Review of a minibinder against a polymerase nucleotidyl transferase domain-containing protein

The target was a polymerase nucleotidyl transferase domain-containing protein from Actinomycetota.

Target sequence: MRRATITVPDELAHALDDFIAAQPARPSLTSVLEAALEAYLTQAPTGCTGRLAHVARARPRLVQAARDHGATRIGVFGSVAEGTDGTDSDVDLWVETSPGATLFDLAAMRAELEAVLGDRVDLVTLGGLDAAAREELIARSFVL

Starting binder sequence: SPSFMDGFYLRMFVFDPNGEQVREPFDVFVKSRRTAERMAREAVAEGRRRGLDARVLIIEVRR

Here is the predicted structure of the unmutated complex.
Amino acid sequence: MRRATITVPDELAHALDDFIAAQPARPSLTSVLEAALEAYLTQAPTGCTGRLAHVARARPRLVQAARDHGATRIGVFGSVAEGTDGTDSDVDLWVETSPGATLFDLAAMRAELEAVLGDRVDLVTLGGLDAAAREELIARSFVL
Amino acid sequence: SPSFMDGFYLRMFVFDPNGEQVREPFDVFVKSRRTAERMAREAVAEGRRRGLDARVLIIEVRR
């Protein structure tokens, strides 16, 4: 279970209160937010193949697979993260690993990530980038 | 694919003692030639420890 705090614009907060008040079941705020997040992550943005939502649903398994192979962080970037992916697009993932990770470690990691997603993965290591490139990549990505 | 960056792809091929390829080639992107060369050397050494022949191409990407 993860606890997080968000700040919501007043207009959206009022719409959310009104929506809850209109429901016969009187759902909790938490249950509505969970359903909305699930719906959003399941219904990919216009023009995408739903792969971002698939990545989001697979997040616990992706994080575990990466950690099992020496990664400390993992993220999704590129066309899938931007919602512009085609059916033939690879899923672009970045990972942060120890400096000692070998190509064999990364190959095994990619294979497990591909098995989890059922899709081809292009892998980038943050350790292989300079600071400016790393910051730019992270800024255009979703951290899992 | 990080095609918006200059840098290097490493493509690793792995062969068994009979010369047969044991998996699909693996590609990864790195920013510097020094990192690419280090990772290639480490892969060859790891292959040897596993009784395998790992060969790595370093492919420069320019944009």

Every structure and every change in binding described here was predicted by computation, and none was checked by measurement.

For the binder replacements S3A/E42R/E46A, the predicted change in binding was an increase over the starting design. On the binder's helix, E42 had only grazed target A101, whereas the longer R42 donated a hydrogen bond to the backbone of target P99. Binder A46 kept the contact that E46 had made with target F104 and added target T102. Loop position 3 had no steady contact before or after, so the helix replacements were the likelier contributors, though neither was tested separately. This variant became the template, the best design so far and the basis for further replacements.

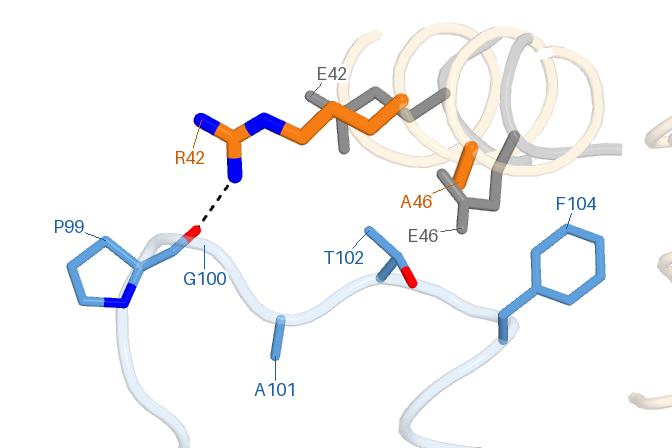
E42R and E46A are shown with target P99, G100, A101, T102 and F104, with old side chains gray, new ones orange and target residues blue. Only one of the repeated predictions is pictured each time, with dashes for its possible hydrogen bonds; only those that persist from model to model count as bonds in the text.

The R42H/R50S/A54F variant's engagement with the target was predicted to fade sharply. In the template, binder R42 bonded to the backbone of target P99, while R50 on the helix and A54 on the third strand both lay against target F104. The variant could not be placed reliably. Shortening one neighbor of that ring while enlarging another may have spoiled the fit.

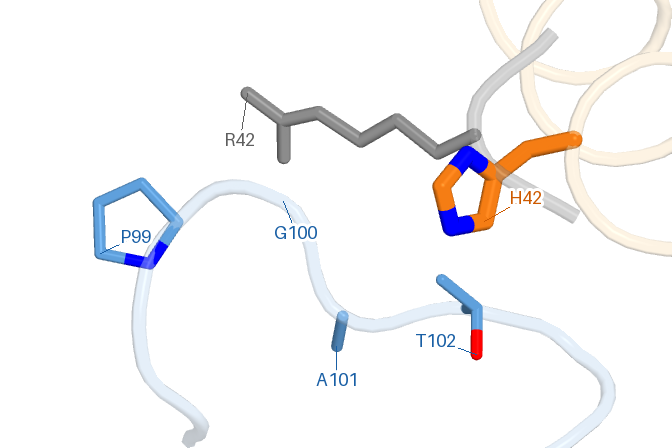
R42H is shown with target P99, G100, A101 and T102.

The V28F/K31L/A43M variant was expected to bind much less tightly than the template. Binder V28, on the second strand, and A43, on the helix, had both touched target L103. Binder loop residue K31 had made a backbone hydrogen bond with target G128 and rested against L129 and D130. No dependable complex emerged, but crowding of target L103 by two larger side chains was a plausible cause.

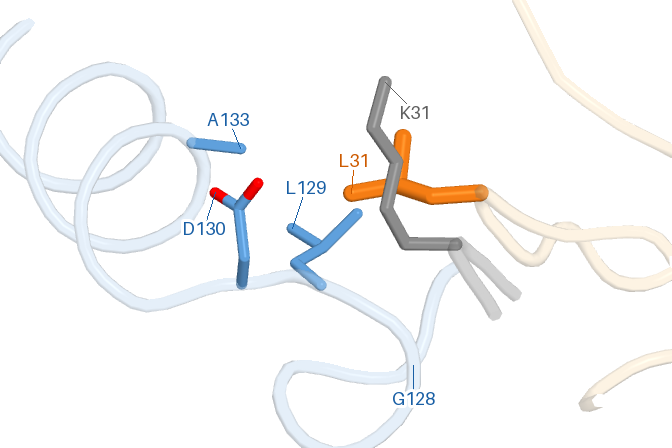
K31L is shown with target G128, L129, D130 and A133.

For V14I/P25G/F26V, the computed change in binding was a large decrease. On the binder's first strand, I14 still met target F104, and in the following loop G25 gained a backbone hydrogen bond to target R110. On the second strand, V26 retained target L106, A107 and R110 but no longer reached L103, and binder K31 lost target D130. A smaller nonpolar surface and a more flexible loop may together have outweighed the new bond.

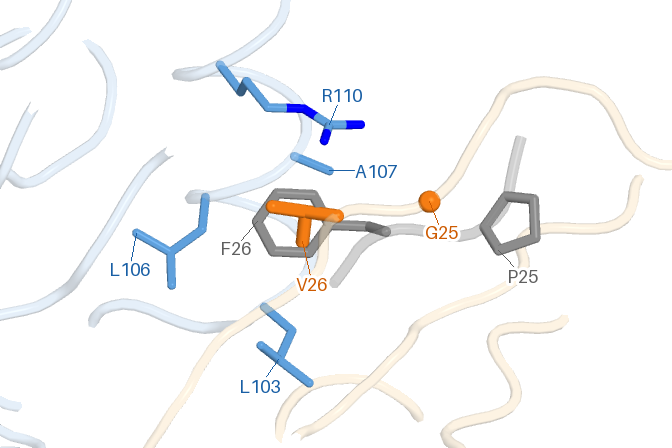
F26V and P25G are shown with target L103, L106, A107 and R110.

With F26W/V30L/R50Y, modelled engagement fell steeply. Binder F26 had covered target L103, L106, A107 and R110, while binder V30 had met target G128 and binder R50 had met target F104. The bulkier replacements may not have fitted these sites, although there was no trustworthy arrangement in which to check.

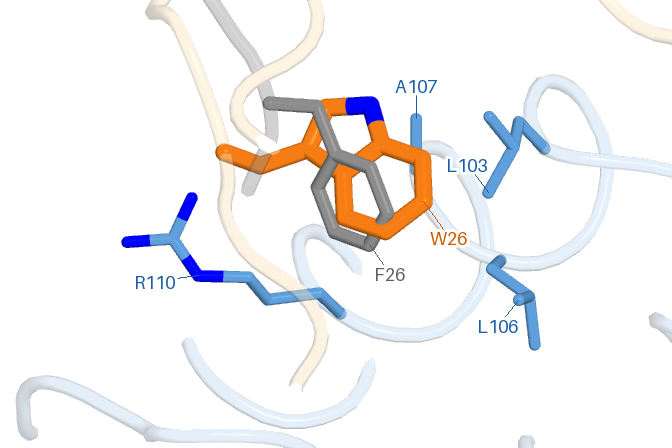
F26W is shown with target L103, L106, A107 and R110.

The F26P/D27P/A46Q variant was predicted to hold the target far less tightly than the template. It removed the binder's F26 ring, altered D27 at the edge of target R110, and put a longer polar side chain where A46 had met target T102 and F104. Its placement was uncertain. Proline lacks a backbone amide hydrogen, so two in succession probably disrupted the second strand.

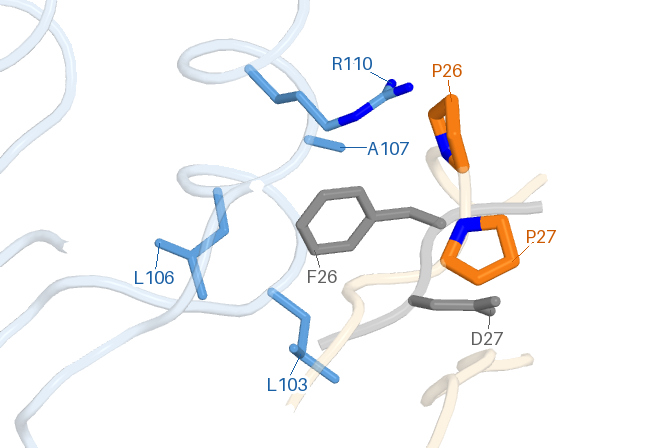
F26P and D27P are shown with target L103, L106, A107 and R110.

The predicted effect of L10G/D27Y/M39I was a large loss of binding. Binder L10, on the first strand, and M39, on the helix, had both pressed against target L103, whereas binder D27 had only brushed target R110. New contacts could not be assigned. Glycine removed a nonpolar side chain and isoleucine branched close to the backbone, which may have deformed the pocket for target L103.

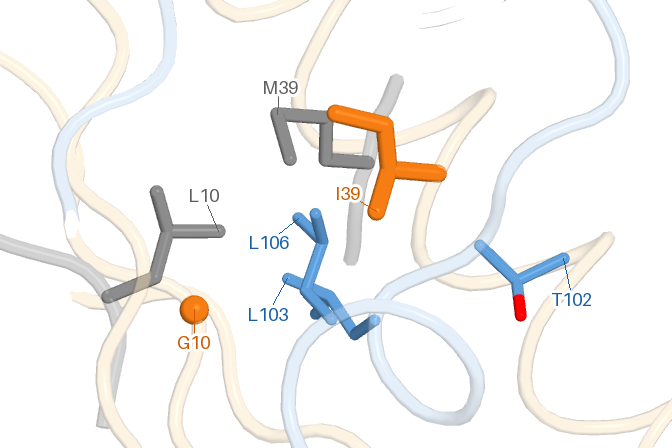
M39I and L10G are shown with target T102, L103 and L106.

The P25L/K31M/R50A variant's engagement was computed to weaken greatly. Binder L25 spread over target L103, L106, A107 and R110, and binder V28 gained L106, but binder F26 lost L103. Binder M31 preserved the lysine's contacts, while A50 gave up the arginine's contact with target F104. The added nonpolar contacts were not enough, perhaps because F104 was less well covered.

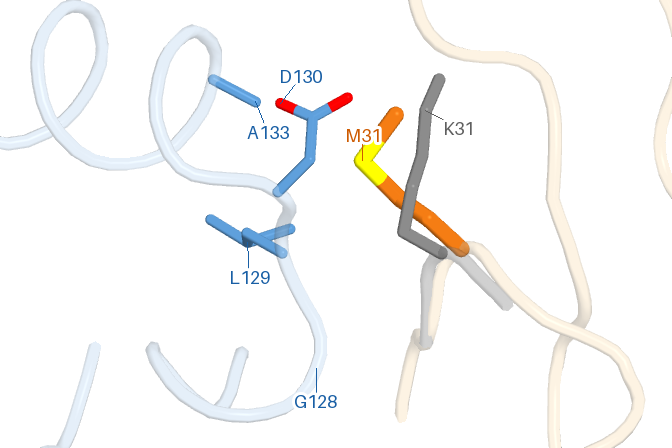
K31M is shown with target G128, L129, D130 and A133.

The P2A/K31E/A43L variant was expected to bind far more loosely than the template, and it had no reliable position on the target. Binder P2 had touched target V124, binder K31 had lain against target L129 and D130, and binder A43 had met target L103. Glutamate near the acidic D130 could have been repelled, and leucine could have been too large for the alanine's space.

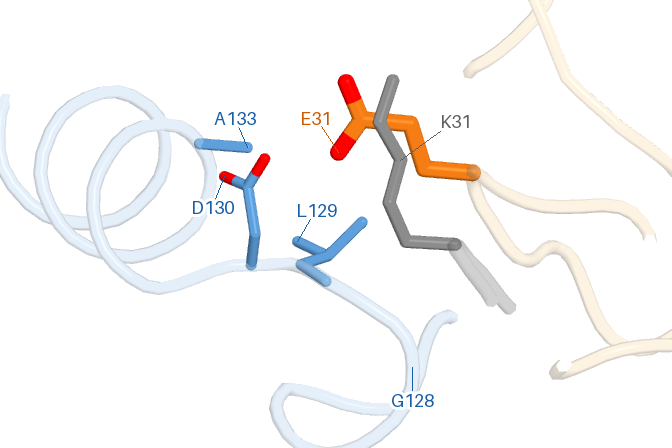
K31E is shown with target G128, L129, D130 and A133.

For L10I/M12Q/R23K, the modelled change in binding was a steep decrease. Binder L10 and M12 had both met target L103, with M12 also touching F104, while binder loop residue R23 had skimmed target F104 and A107. None of the new residues held a steady contact. The binder shifted, losing the bond from R42 to target P99 and the contact from K31 to target D130. Polar glutamine was probably a poor partner for the nonpolar L103 and F104.

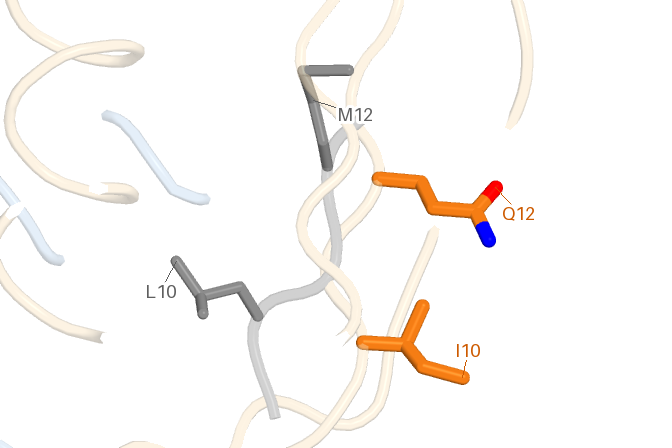
M12Q and L10I are shown with the old binder laid onto the new pose and no target residue near enough to draw.

Engagement by the V14E/R42I/L52P variant was predicted to drop sharply. Binder V14 had rested on target F104, binder loop residue L52 had grazed the same ring, and binder R42 had bonded to target P99. No convincing complex was found. Burying a negative charge against phenylalanine is costly, which made V14E a reasonable suspect, though it was not isolated.

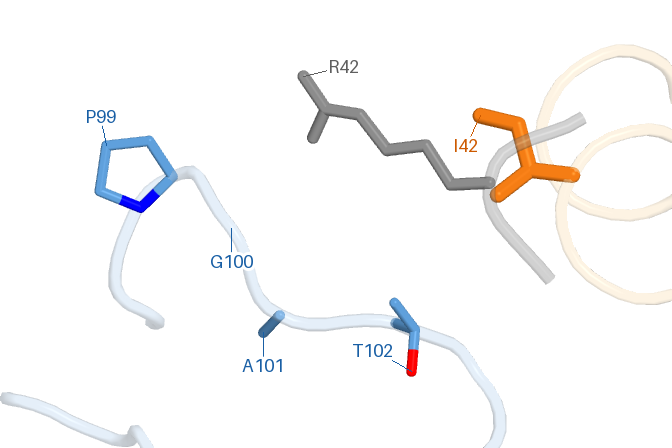
R42I is shown with target P99, G100, A101 and T102.

The R23Y/F26K/F29I variant was computed to bind much less tightly than the template, and it sat differently on the target. On the binder's second strand, I29 kept target L129 and gained backbone hydrogen bonding with target T125. However, neither Y23 nor K26 of the binder made a lasting contact. Exchanging an aromatic ring for a positive charge beside target R110 may have driven the rearrangement.

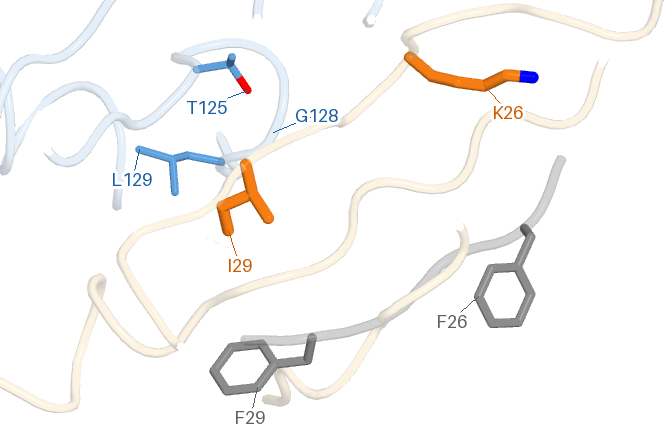
F26K and F29I are shown with target T125, G128 and L129, with the old binder laid onto the new pose.

For S1D/M5S/A46V, the predicted change in binding was a large decrease. Binder S1 had hydrogen bonded to target D92 and D122, binder M5 had touched target A133, and binder A46 had met target T102 and F104. The variant's contacts remained unresolved. Aspartate beside two acidic residues, a lost nonpolar contact and a branched side chain in the helix were all possible costs.

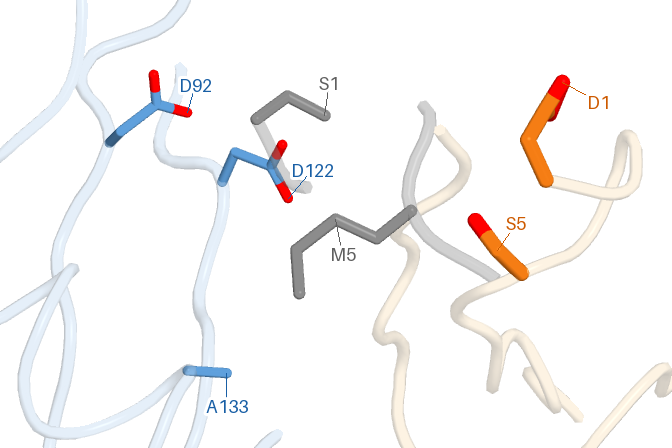
S1D and M5S are shown with target D92, D122 and A133, with the variant laid onto the earlier design's pose.

The P25D/A43V/R50Y variant's engagement was expected to fade greatly. The binder adopted another orientation, in which V43 touched target F104 as well as L103. Binder D25 lacked the proline's light contact with target R110, and Y50 lacked the arginine's contact with target F104. Extra bulk at position 43 may have displaced the helix, but the contacts did not establish the cause.

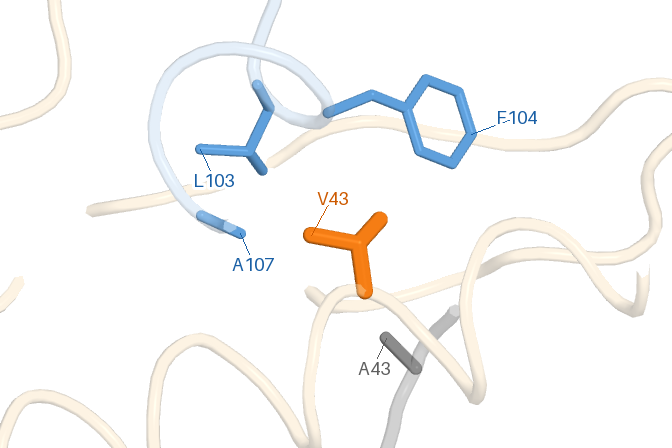
A43V is shown with target L103, F104 and A107, with the old binder laid onto the new pose.

The R42K/A46V/R50N variant was predicted to bind far less tightly than the template. All three replacements lay on the face of the binder's helix that had met target P99, T102 and F104, and no reliable placement resulted. Branching at position 46 and a shorter polar residue at position 50 may have disturbed the fit around F104. Keeping a positive charge at position 42 did not prevent the predicted loss.

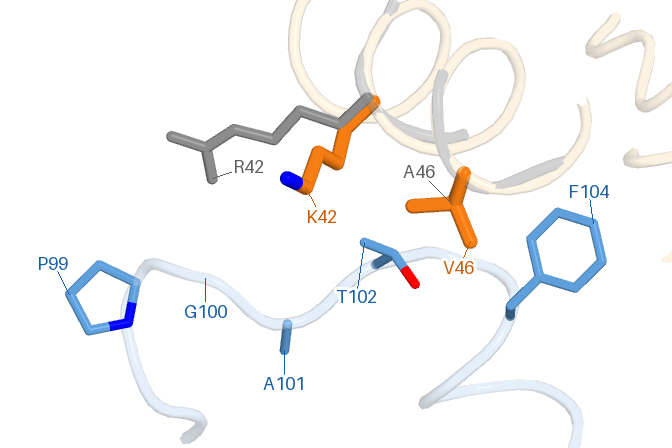
R42K and A46V are shown with target P99, G100, A101, T102 and F104, with the variant laid onto the earlier design's pose.

For K31P/T35E/R62V, the computed change in binding was an increase. Binder P31 gave up the backbone hydrogen bond with target G128 and the contact with D130, but kept L129 and gained G127. On the binder's helix, E35 also reached target G127, where T35 had made no steady contact. Loop position 62 stayed out of contact. Elsewhere, binder F4 gained target F77 and L137, and binder V28 gained target L106, while binder F26, F29 and V30 lost their packing against target L103, L129 and G128, respectively. Proline may have stiffened the loop and helped the binder settle into a better fit, although its share could not be separated. This variant became the template.

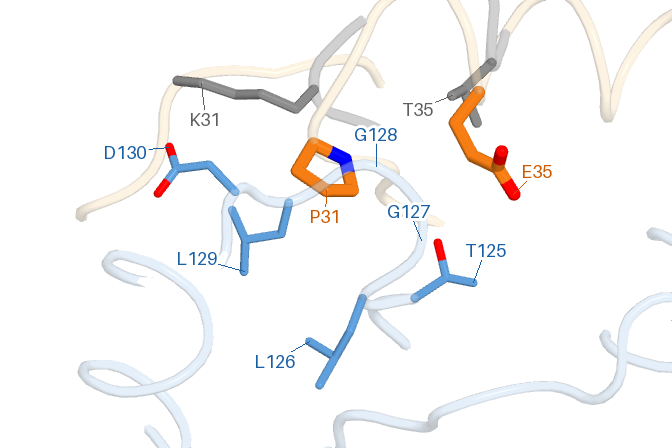
K31P and T35E are shown with target T125, L126, G127, G128, L129 and D130.

The P31N/E35S/A54H variant's engagement was predicted to fall far below that of the new template. Binder P31 and E35 had both touched target G127, and binder A54 had touched target F104. Without a dependable complex, the explanation was tentative: the loop may have loosened, or histidine may have crowded F104.

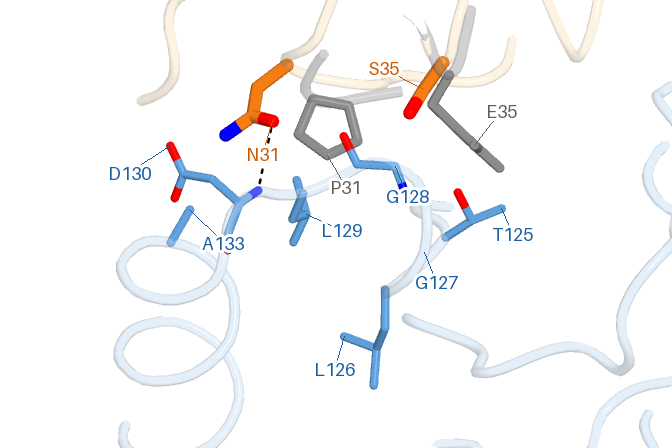
P31N and E35S are shown with target T125, L126, G127, G128, L129, D130 and A133.

The V30Q/P31W/A54F variant was expected to bind much more weakly than the template and could not be positioned with confidence. Binder V30 had only skimmed target T125 and G127. Large rings replaced binder P31, against target G127 and L129, and binder A54, against target F104. Each variant with a ring at position 54 fared badly, which suggested limited room there, though other replacements always came with it.

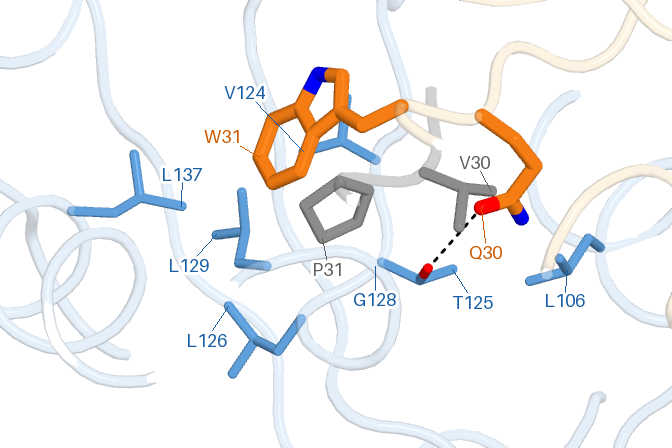
P31W and V30Q are shown with target L106, V124, T125, L126, G128, L129 and L137.

For R23M/P31A/R42D, predicted binding was about unchanged, and the template was kept. Binder M23 brushed target A107 as the arginine had. Binder A31 formed a backbone hydrogen bond with target G127 and lay against G128 and L129. Binder D42 lost the arginine's bonds to the backbone of target P99 and G100 and only grazed T102. A gain at position 31 may have offset a loss at position 42, or both may have mattered little. In this combination, neither proline nor arginine was indispensable.

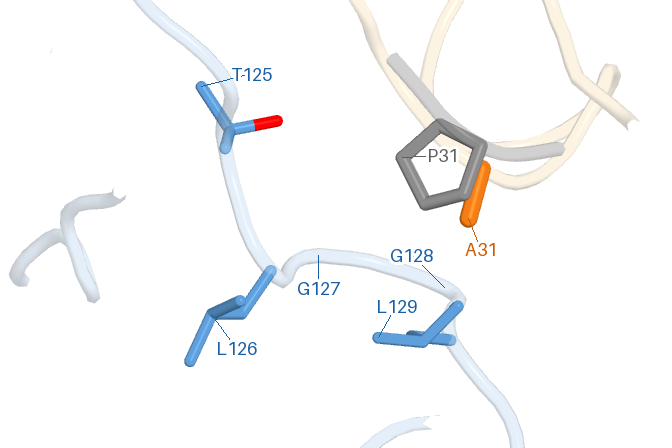
P31A is shown with target T125, L126, G127, G128 and L129.

The best design overall carried S3A/K31P/T35E/E42R/E46A/R62V. It was predicted to bind better than the starting design, and its interface was modelled with confidence.

Final binder sequence: SPAFMDGFYLRMFVFDPNGEQVREPFDVFVPSRREAERMARRAVAAGRRRGLDARVLIIEVVR

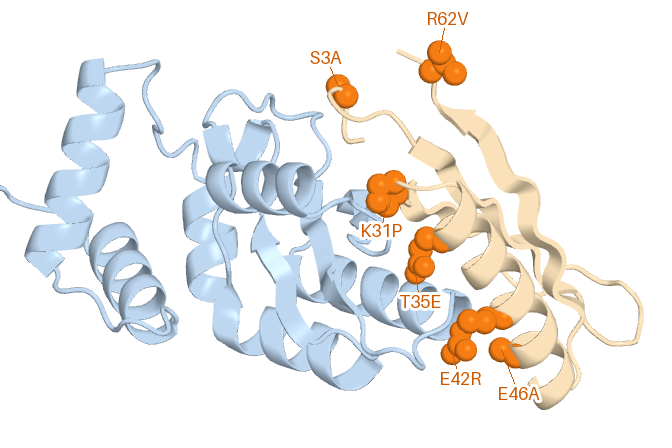
The whole final complex is shown with the target pale blue, the binder pale orange and the side chains that differ from the start as orange spheres.

The predictions favored a close, largely nonpolar enclosure of target L103 and F104. Binder L10, M12, M39, A43 and V56 surrounded L103, while binder M12, V14, A46, R50 and A54 surrounded F104. The preferred pattern was aliphatic or methionine side chains on the first strand, alanine at positions 43, 46 and 54, and the long arginine at position 50. Nearby, binder F26 covered target L106, A107 and R110, and every variant that replaced it fared much worse.

The favored design also paired the backbone of binder F29 with target L123 and T125, and set binder V28 against target L106 and L123. At the binder's N terminus, S1 bonded to target D92 and D122, P2 met target F77 and V124, and F4 met target F77, L137 and R140. A compact proline or alanine at binder position 31, accompanied by E35, suited the target loop from G127 to L129. Binder R42 offered hydrogen bonds to the backbone of target P99 and G100, but appeared more negotiable.

Because replacements always came in groups, these preferences remained inferences. The predictions argued against enlarging the binder's alanines around target L103 and F104, putting polar or charged residues at binder positions 12 and 14, introducing glycine or proline into the strands, and placing an acidic residue beside target D92 and D122.